Client: How does a nanobody grip a site where charged loop residues lie beside a patch of aliphatic and aromatic side chains? The target is an erythromycin esterase family protein from Bacteroidota, possibly a single domain.

Target: MFENAKWIVENKSKNGKAFIWAHNEHINNKGFGNYSNRNIYNFGRHMKEYFKNDYYSVGFDFGTGTQAGYFSNTNEKPSWKKVELNKPFAKTYAETLIDTKDEIYFIDIYKALNGSSSNFFKKKTEQIVAGGGGFNPKNNHLYQKKFSEMYDGLIFVKNITLPTNNLISK

Starting nanobody: QLQLVESGGGLVQAGGSLRLSCTASGSIDGAGWFRQGPGKEREFVAYISYSGTITYYADSVKGRFTISRDNAKNTLYLQMNSLKSEDTAVYYCAASEYPFDDLDVWGKGTRVTVSS

Structure prediction before any mutation:
């Protein structure tokens, strides 16, 4: 992934610019899973180390809303189901980030680290990480993160909805 | 341009109470009160989050002062009880127009004088 993206930016992109759309786990500056100094390298960490300030990662997080979850057990056919989250999980970034007037907003974390919010972003705090199976409330989807080291910007959405005409309606 | 206007300042005897109000010309996010006493630096008094569920107080006012807000009226309040001569100051409200930004919009202040 990194080597292909590097080649495209340097050889095919107009003015050396590109937009890359992927999951938080792939694009962040640090790596997969729980925060540690020894994280396995993801795409975003390779990009950040090579391009430095020419790579800007934008994380996504949300407060409440409707999500998809994949459910399986030995007694029933596996299926995708609608899952509702009516409040953020306690002790997460989202629990604090939801406390705002705006329904959708952007934070330049790099700028915020020079202001009064810096300690909030520098703390290790949890975030929901949903994999290929979506969000299943029976599973622990809370992973320790450190937003100050993982994202350059953040988009926060208070209340998310499912895509229209999704496979889940079946 | 967002504007903040304080009101409710005045002269009060020690042990008395005052309620300050701060009306914003538009919607505000995080908000707080600061004060500057004679010959002193401006100091933090109280902070309140948009929902009102998160509050912080300076140790000098804790248990005596209560911050609150009414988002439908774009108004911030400071209830000051058990006032002391040390509470004599110009009180300023401050607010953020944007989420998780600094409190960089300020009112012109209202004077509170506590007589012994």
């Amino acid at each position: 992934m990194f080597e292909n993206a590097k080649w495209i930016v340097e050889n095919k992109s107009k003015n050396g610019k590109a937009f890359i759309w992927a999951h938080n786990e792939h694009i962040n500056n640090k790596g997969f899973g729980n925060y540690s100094n020894r994280n396995i390298y993801n795409f975003g960490r390779h990009m950040k180390e090579y391009f430095k300030n020419d790579y800007y990662s934008v994380g996504f997080d949300f407060g409440t809303g409707t999500q998809a979850g994949y459910f399986s057990n030995t007694n029933e056919k596996p299926s995708w189901k609608k899952v509702e989250l009516n409040k953020p999980f306690a002790k997460t970034y989202a629990e604090t980030l939801i406390d705002t007037k705006d329904e959708i907003y952007f934070i330049d974390i790099y700028k915020a680290l020079n202001g009064s919010s810096s300690n909030f972003f520098k703390k290790k705090t949890e975030q929901i990480v949903a994999g290929g199976g979506g969000f299943n409330p029976k599973n622990n989807h809370l992973y320790q993160k450190k937003f100050s080291e993982m994202y350059d910007g953040l988009i926060f959405v208070k209340n998310i909805t499912l895509p229209t005409n999704n496979l889940i309606s079946k | 341009q967002l504007q903040l206007v304080e009101s409710g300042g005045g002269l009060v005897q020690a042990g008395g109470s005052l309620r300050l109000s701060c009306t914003a010309s538009g919607s505000i996010d995080g908000a707080g009160w600061f004060r500057q006493g004679p010959g002193k630096e401006r100091e933090f008094v109280a902070y309140i989050s948009y929902s009102g569920t998160i509050t912080y107080y300076a140790d000098s006012v804790k248990g005596r002062f209560t911050i609150s807000r009414d988002n439908a009226k774009n108004t911030l309040y400071l209830q000051m009880n058990s006032l002391k001569s040390e509470d004599t100051a110009v009180y300023y409200c401050a607010a953020s127009e944007y989420p998780f930004d600094d409190l960089d919009v300020w009112g012109k202040g209202t004077r509170v004088t506590v007589s012994s």

Consultant: It has to offer polar partners while covering nonpolar surface. All structures and binding effects here come from computation, and none is a measurement. Numbering is sequential along each chain, with no antibody scheme. Substitutions are always in the binder, and each variant is compared with the working design, the best so far.

Client: What does Phe100Leu do in the third binding loop?

Consultant: It is a predicted loss, so Phe100 stays. The ring lies against target Thr96, Leu97, Tyr105 and Ile107. Leucine keeps the backbone hydrogen bond to target Ser117 but trades Thr96 and Tyr105 for Phe120 and Phe121. A broad, nonpolar ring probably fills this patch better.

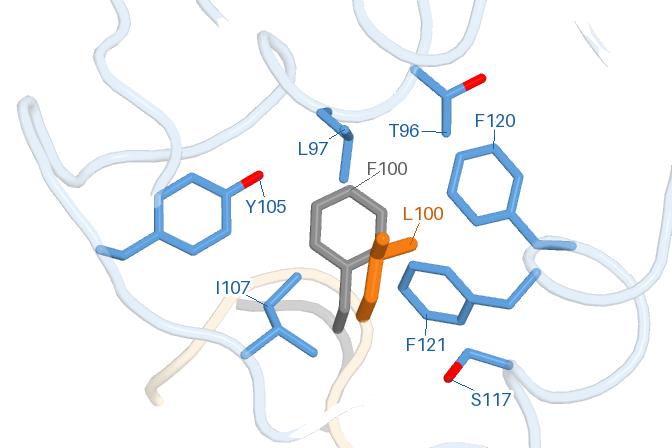
Phe100Leu, old side chain gray and new orange, with target residues including Leu97, Tyr105 and Phe120 in blue. These views use one predicted model apiece and draw its polar contacts as dashes; the text follows the consensus of the predictions, so the two can differ.

Client: And Asp29Asn/Glu97Tyr?

Consultant: This is a better predicted binder and becomes the working design. In the first binding loop, Asn29 still bonds to the backbone of target Lys101 and switches its other hydrogen bond from target Thr100 to target Asp102. Binder Tyr97 rests against Lys101, replacing a backbone hydrogen bond. Removing negative charge near target Asp102 may help, though neither substitution is isolated.

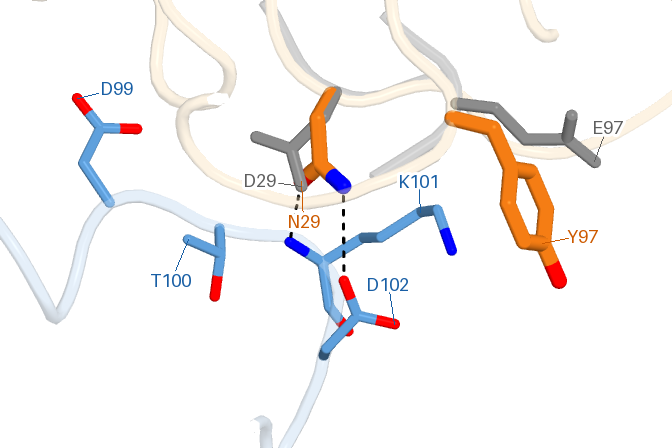
Asp29Asn/Glu97Tyr beside target Asp99, Thr100, Lys101 and Asp102.

Client: What about Gly30Gln/Asp102Glu?

Consultant: The pair is expected to reduce affinity and is dropped. Binder position 30 makes no lasting contact either way. Binder Asp102 hydrogen-bonds to target Ser116, whereas glutamate only grazes target Gly115. The charge is unchanged, so the extra length may be the difficulty.

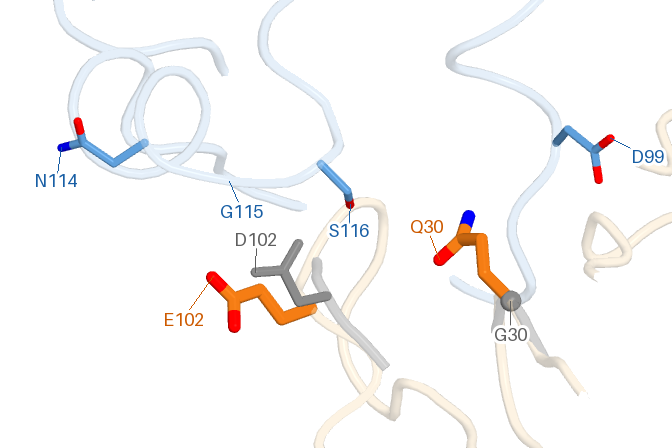
Gly30Gln/Asp102Glu with target Asp99, Asn114, Gly115 and Ser116.

Client: How does Ile28Tyr fare?

Consultant: It gives a predicted gain and is carried forward. Both side chains merely brush target Lys101, and binder Ser27 stops packing against that lysine. The contacts do not explain the improvement.

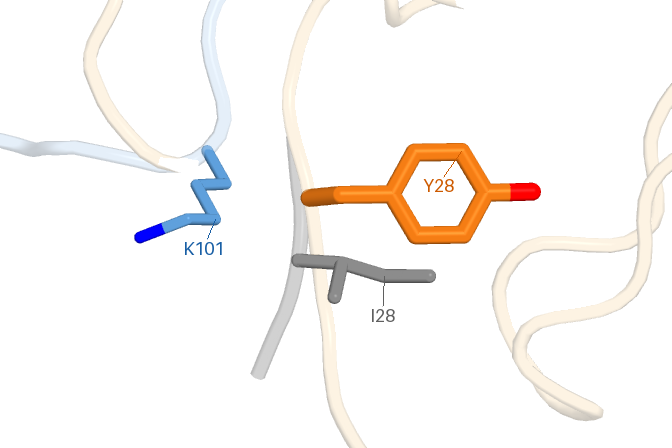
Ile28Tyr near target Lys101.

Client: What happens with Tyr28Ile/Thr53Val/Tyr97Arg?

Consultant: This is a far poorer predicted binder, so it is set aside. Binder Arg97 only skims target Lys101 and Asp102, where tyrosine packs against the lysine, and Val53 loses threonine's faint contact with target Asp99. Undoing the favorable Tyr28 plausibly contributes, but the loss cannot be divided among the substitutions.

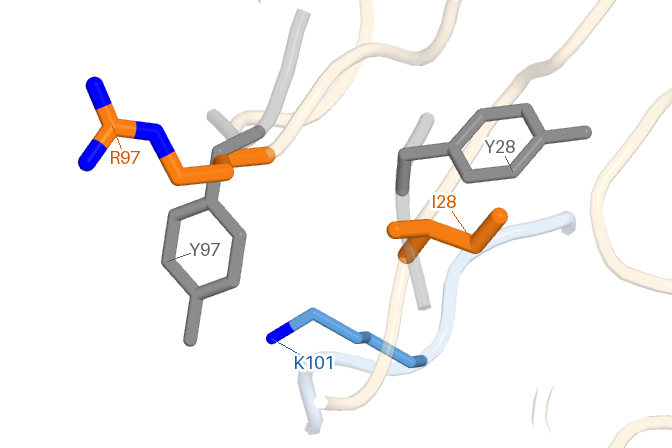
Tyr28Ile and Tyr97Arg around target Lys101.

Client: And Ser49Lys/Asp101Leu?

Consultant: By the model, that variant is less likely to bind, and it is not kept. Ser49, in the second binding loop, hydrogen-bonds to target Asp99 and touches target Phe120. Lysine only leans on Asp99, with no salt bridge despite its opposite charge. Binder Leu101 gains packing against target Lys111. A short hydroxyl side chain may simply fit position 49 better.

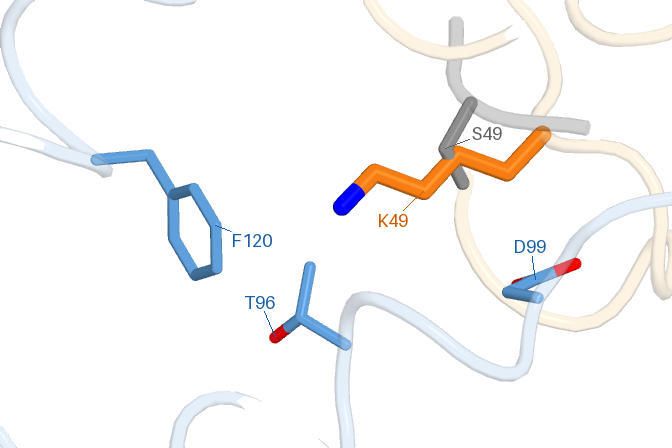
Ser49Lys with target Thr96, Asp99 and Phe120.

Client: What of Ser27Gln/Thr53Met/Asp102Ile?

Consultant: It brings a large predicted loss, leaving the working design unchanged. Binder Gln27 settles against target Lys101, but Met53 finds no stable partner. Ile102 meets target Gly115 and gives up aspartate's hydrogen bonds to target Ser116. Losing that short, polar side chain may be part of the cost.

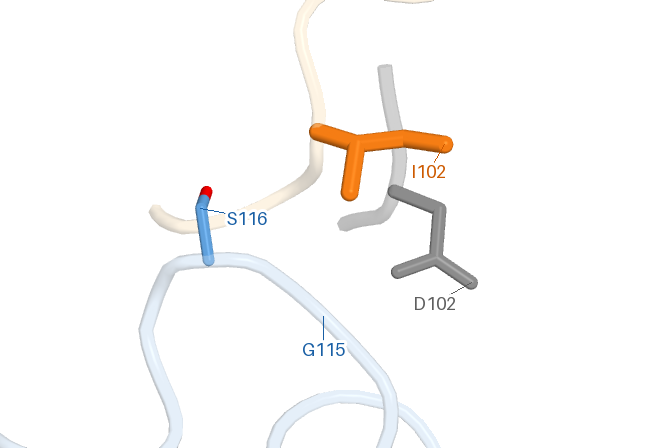
Asp102Ile beside target Gly115 and Ser116.

Client: How about Asn29Gln/Tyr56Phe/Asp102Thr?

Consultant: These are expected to reduce affinity sharply and are discarded. Binder Gln29 keeps asparagine's hydrogen-bond partners and adds target Thr100. However, Phe56 lacks the hydroxyl and loses the bond to the backbone of target Asn119, while Thr102 loses those to target Ser116. Binder Tyr97, Pro99 and Phe100 also shed some packing, so the damage may be spread across the interface.

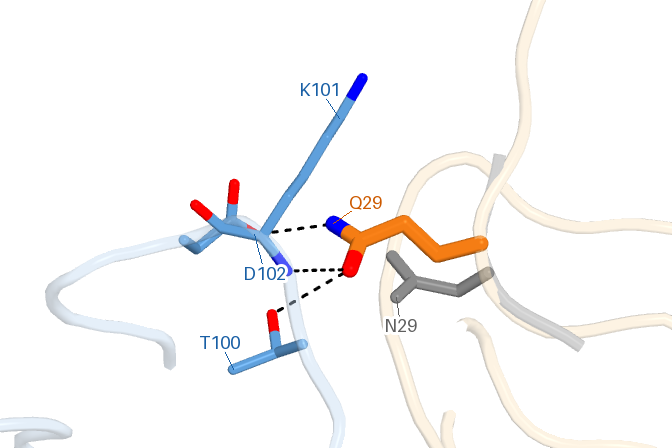
Asn29Gln with target Thr100, Lys101 and Asp102.

Client: What does Ser49Tyr/Ser51Asp/Phe100His do?

Consultant: The model makes it far less likely to bind, and it is rejected. It has no reliable placement on the target, so only the old contacts offer clues. Both binder serines hydrogen-bond to target Asp99, which tyrosine might crowd and aspartate repel. Histidine also brings polarity to the hydrophobic patch under binder Phe100.

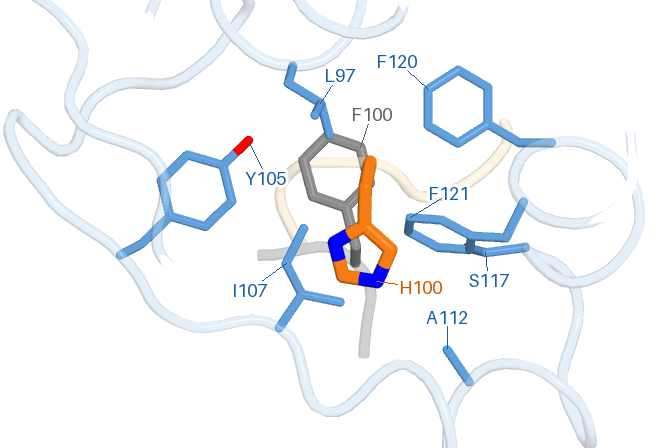
Phe100His with target residues including Leu97, Tyr105, Phe120 and Phe121.

Client: And Thr53Ser/Ile54Phe/Tyr97Arg?

Consultant: This set is expected to enhance affinity and joins the working design. Binder Ile54 reaches only target Phe120, whereas phenylalanine also covers Thr96 and Asp99. Binder Ser53 stays marginal, Arg97 has less contact with target Lys101 than tyrosine, and binder Asp102 loses its bonds to target Ser116. The ring's wider coverage is a plausible source of the gain, but the substitutions arrive together.

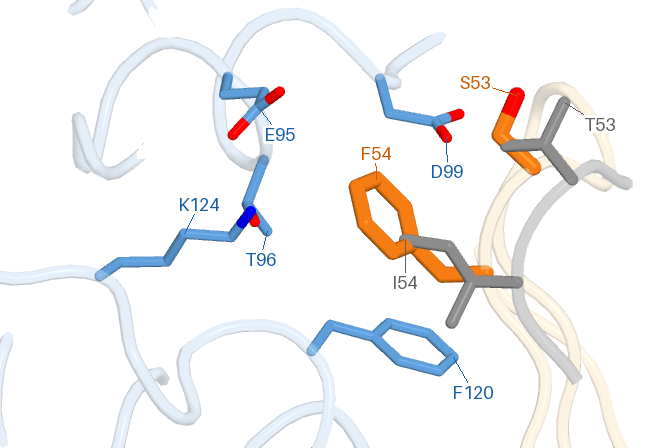
Thr53Ser and Ile54Phe with target residues including Thr96, Asp99 and Phe120.

Client: What follows from Asn29Asp/Ser53Gly/Asp101Leu?

Consultant: A much poorer predicted binder, which is not retained. Binder Asp29 gains a salt bridge to target Lys101 but puts negative charge close to target Asp102. Leu101 replaces a salt bridge to target Lys111 with packing, and Gly53 remains peripheral. Repulsion and the lost ion pair could both contribute.

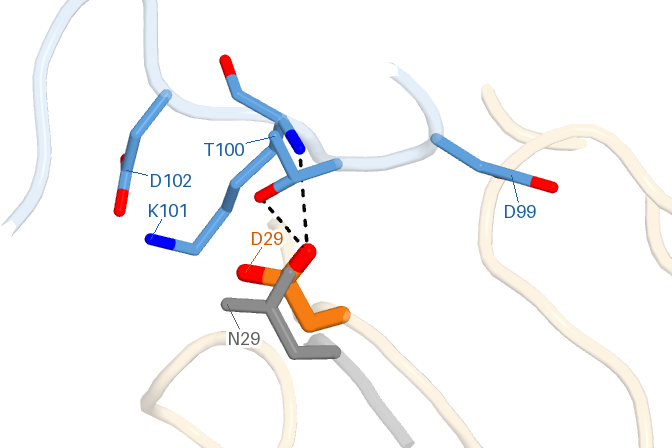
Asn29Asp beside target Asp99, Thr100, Lys101 and Asp102.

Client: How does Ser51Arg/Phe54Ser/Thr55Tyr compare?

Consultant: It is a predicted loss, so the working design stands. Binder Arg51 keeps the backbone bond to target Asp99 but loses the side-chain bond and approaches the like-charged target Lys158. Ser54 surrenders the ring's packing, and Tyr55 makes no lasting contact. The changes at 51 and 54 seem the likeliest causes.

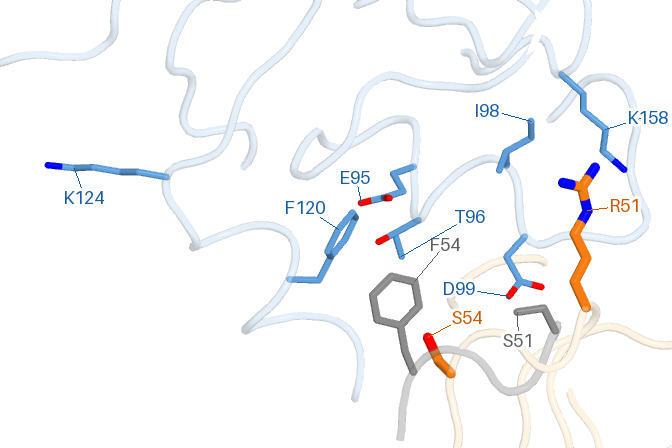
Ser51Arg and Phe54Ser with target residues including Asp99, Phe120 and Lys158.

Client: And Ser27Lys/Ser51Tyr/Thr55Ile?

Consultant: That variant is a poorer predicted binder and is left behind. Binder Tyr51 retains the backbone bond to target Asp99 but exchanges serine's hydroxyl bond for packing. Lys27 lies against target Lys101, while binder positions 47, 49 and 55 lose touch with target Phe120. New bonds from binder Ser53 to Asp99 apparently do not compensate.

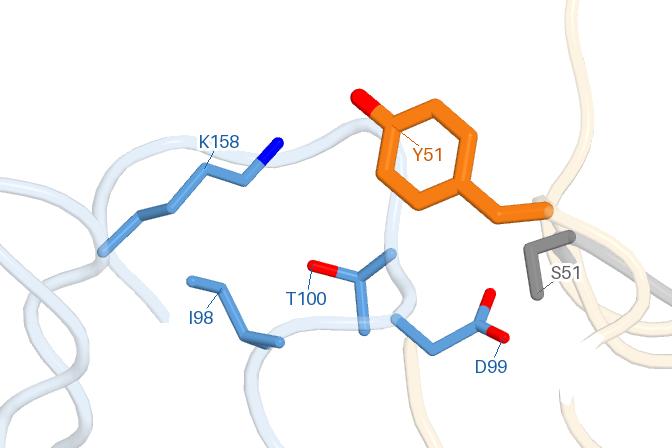
Ser51Tyr with target Ile98, Asp99, Thr100 and Lys158.

Client: What about Ser49Ile alone?

Consultant: The predicted loss is large, and serine stays. The model finds no dependable bound arrangement. Isoleucine cannot supply serine's hydrogen bond to target Asp99 and adds branched bulk near target Phe120. This isolates position 49 as sensitive, though either effect could be responsible.

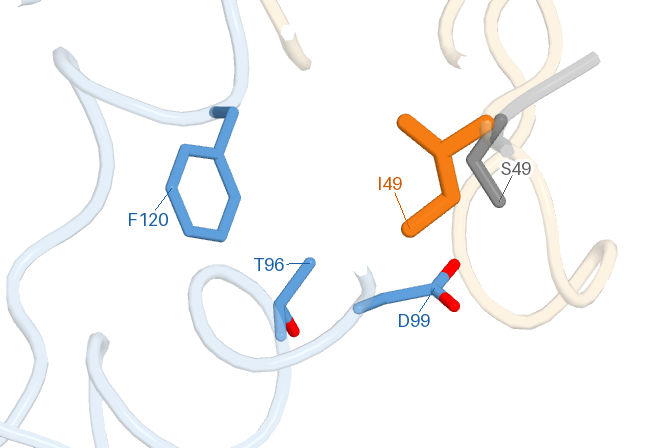
Ser49Ile with target Thr96, Asp99 and Phe120.

Client: What does Tyr28Ile/Phe54Ile/Asp101Thr give?

Consultant: It is expected to reduce affinity and is not adopted. Binder Ile54 keeps target Phe120 but loses Thr96 and Asp99, and Thr101 cannot form the salt bridge to target Lys111. Position 28 still only brushes target Lys101. Reduced packing, lost charge pairing and the removal of Tyr28 may each matter.

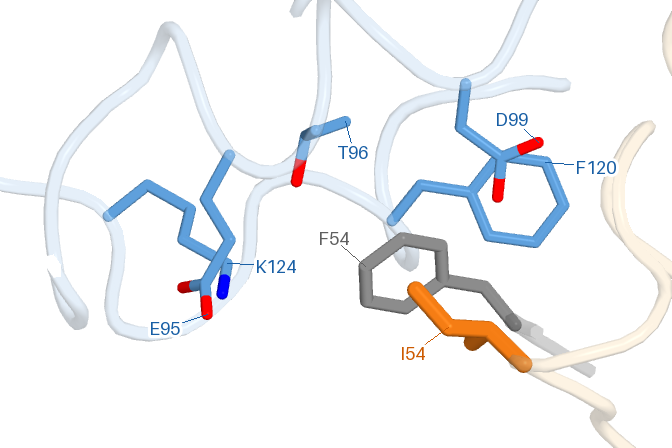
Phe54Ile with target residues including Thr96, Asp99 and Phe120.

Client: Which design is best overall?

Consultant: The one carrying Ile28Tyr/Asp29Asn/Thr53Ser/Ile54Phe/Glu97Arg. It is a far better predicted binder than the start, with a confidently modelled interface.

Its sequence: QLQLVESGGGLVQAGGSLRLSCTASGSYNGAGWFRQGPGKEREFVAYISYSGSFTYYADSVKGRFTISRDNAKNTLYLQMNSLKSEDTAVYYCAASRYPFDDLDVWGKGTRVTVSS

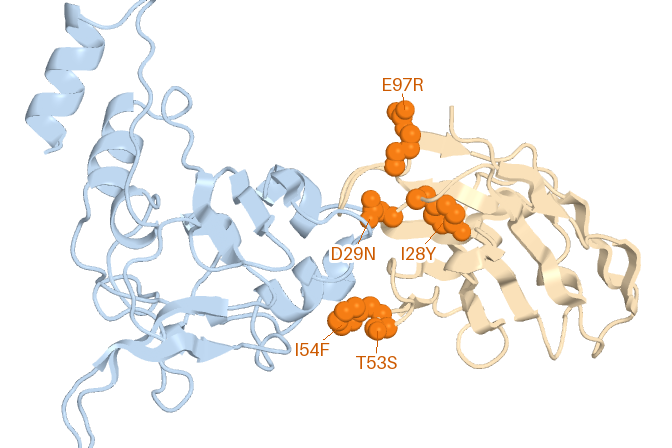
The final complex, target pale blue and binder pale orange, with side chains that differ from the start as orange spheres.

Client: So what does this target want from a binder?

Consultant: The predictions favor small hydrogen-bond donors around target Asp99, supplied by binder Ser49 and Ser51 and the backbone of Tyr50. They favor nonpolar rings nearby: binder Phe100 in the patch around target Leu97 and Tyr105, and Phe54 across target Thr96 and Phe120. Neutral Asn29 appears to suit target Lys101 and Asp102, while binder Asp101 and Asp102 pair with target Lys111. Binder Tyr28 is preferred for reasons the contacts leave unclear.

The predictions disfavor bulk at binder positions 49 and 51, smaller side chains at 54 and 100, an acid at 29, and replacing the aspartates at 101 and 102. The evidence is most direct at 28, 49 and 100, where substitutions stand alone. Elsewhere it is inferred from combined changes.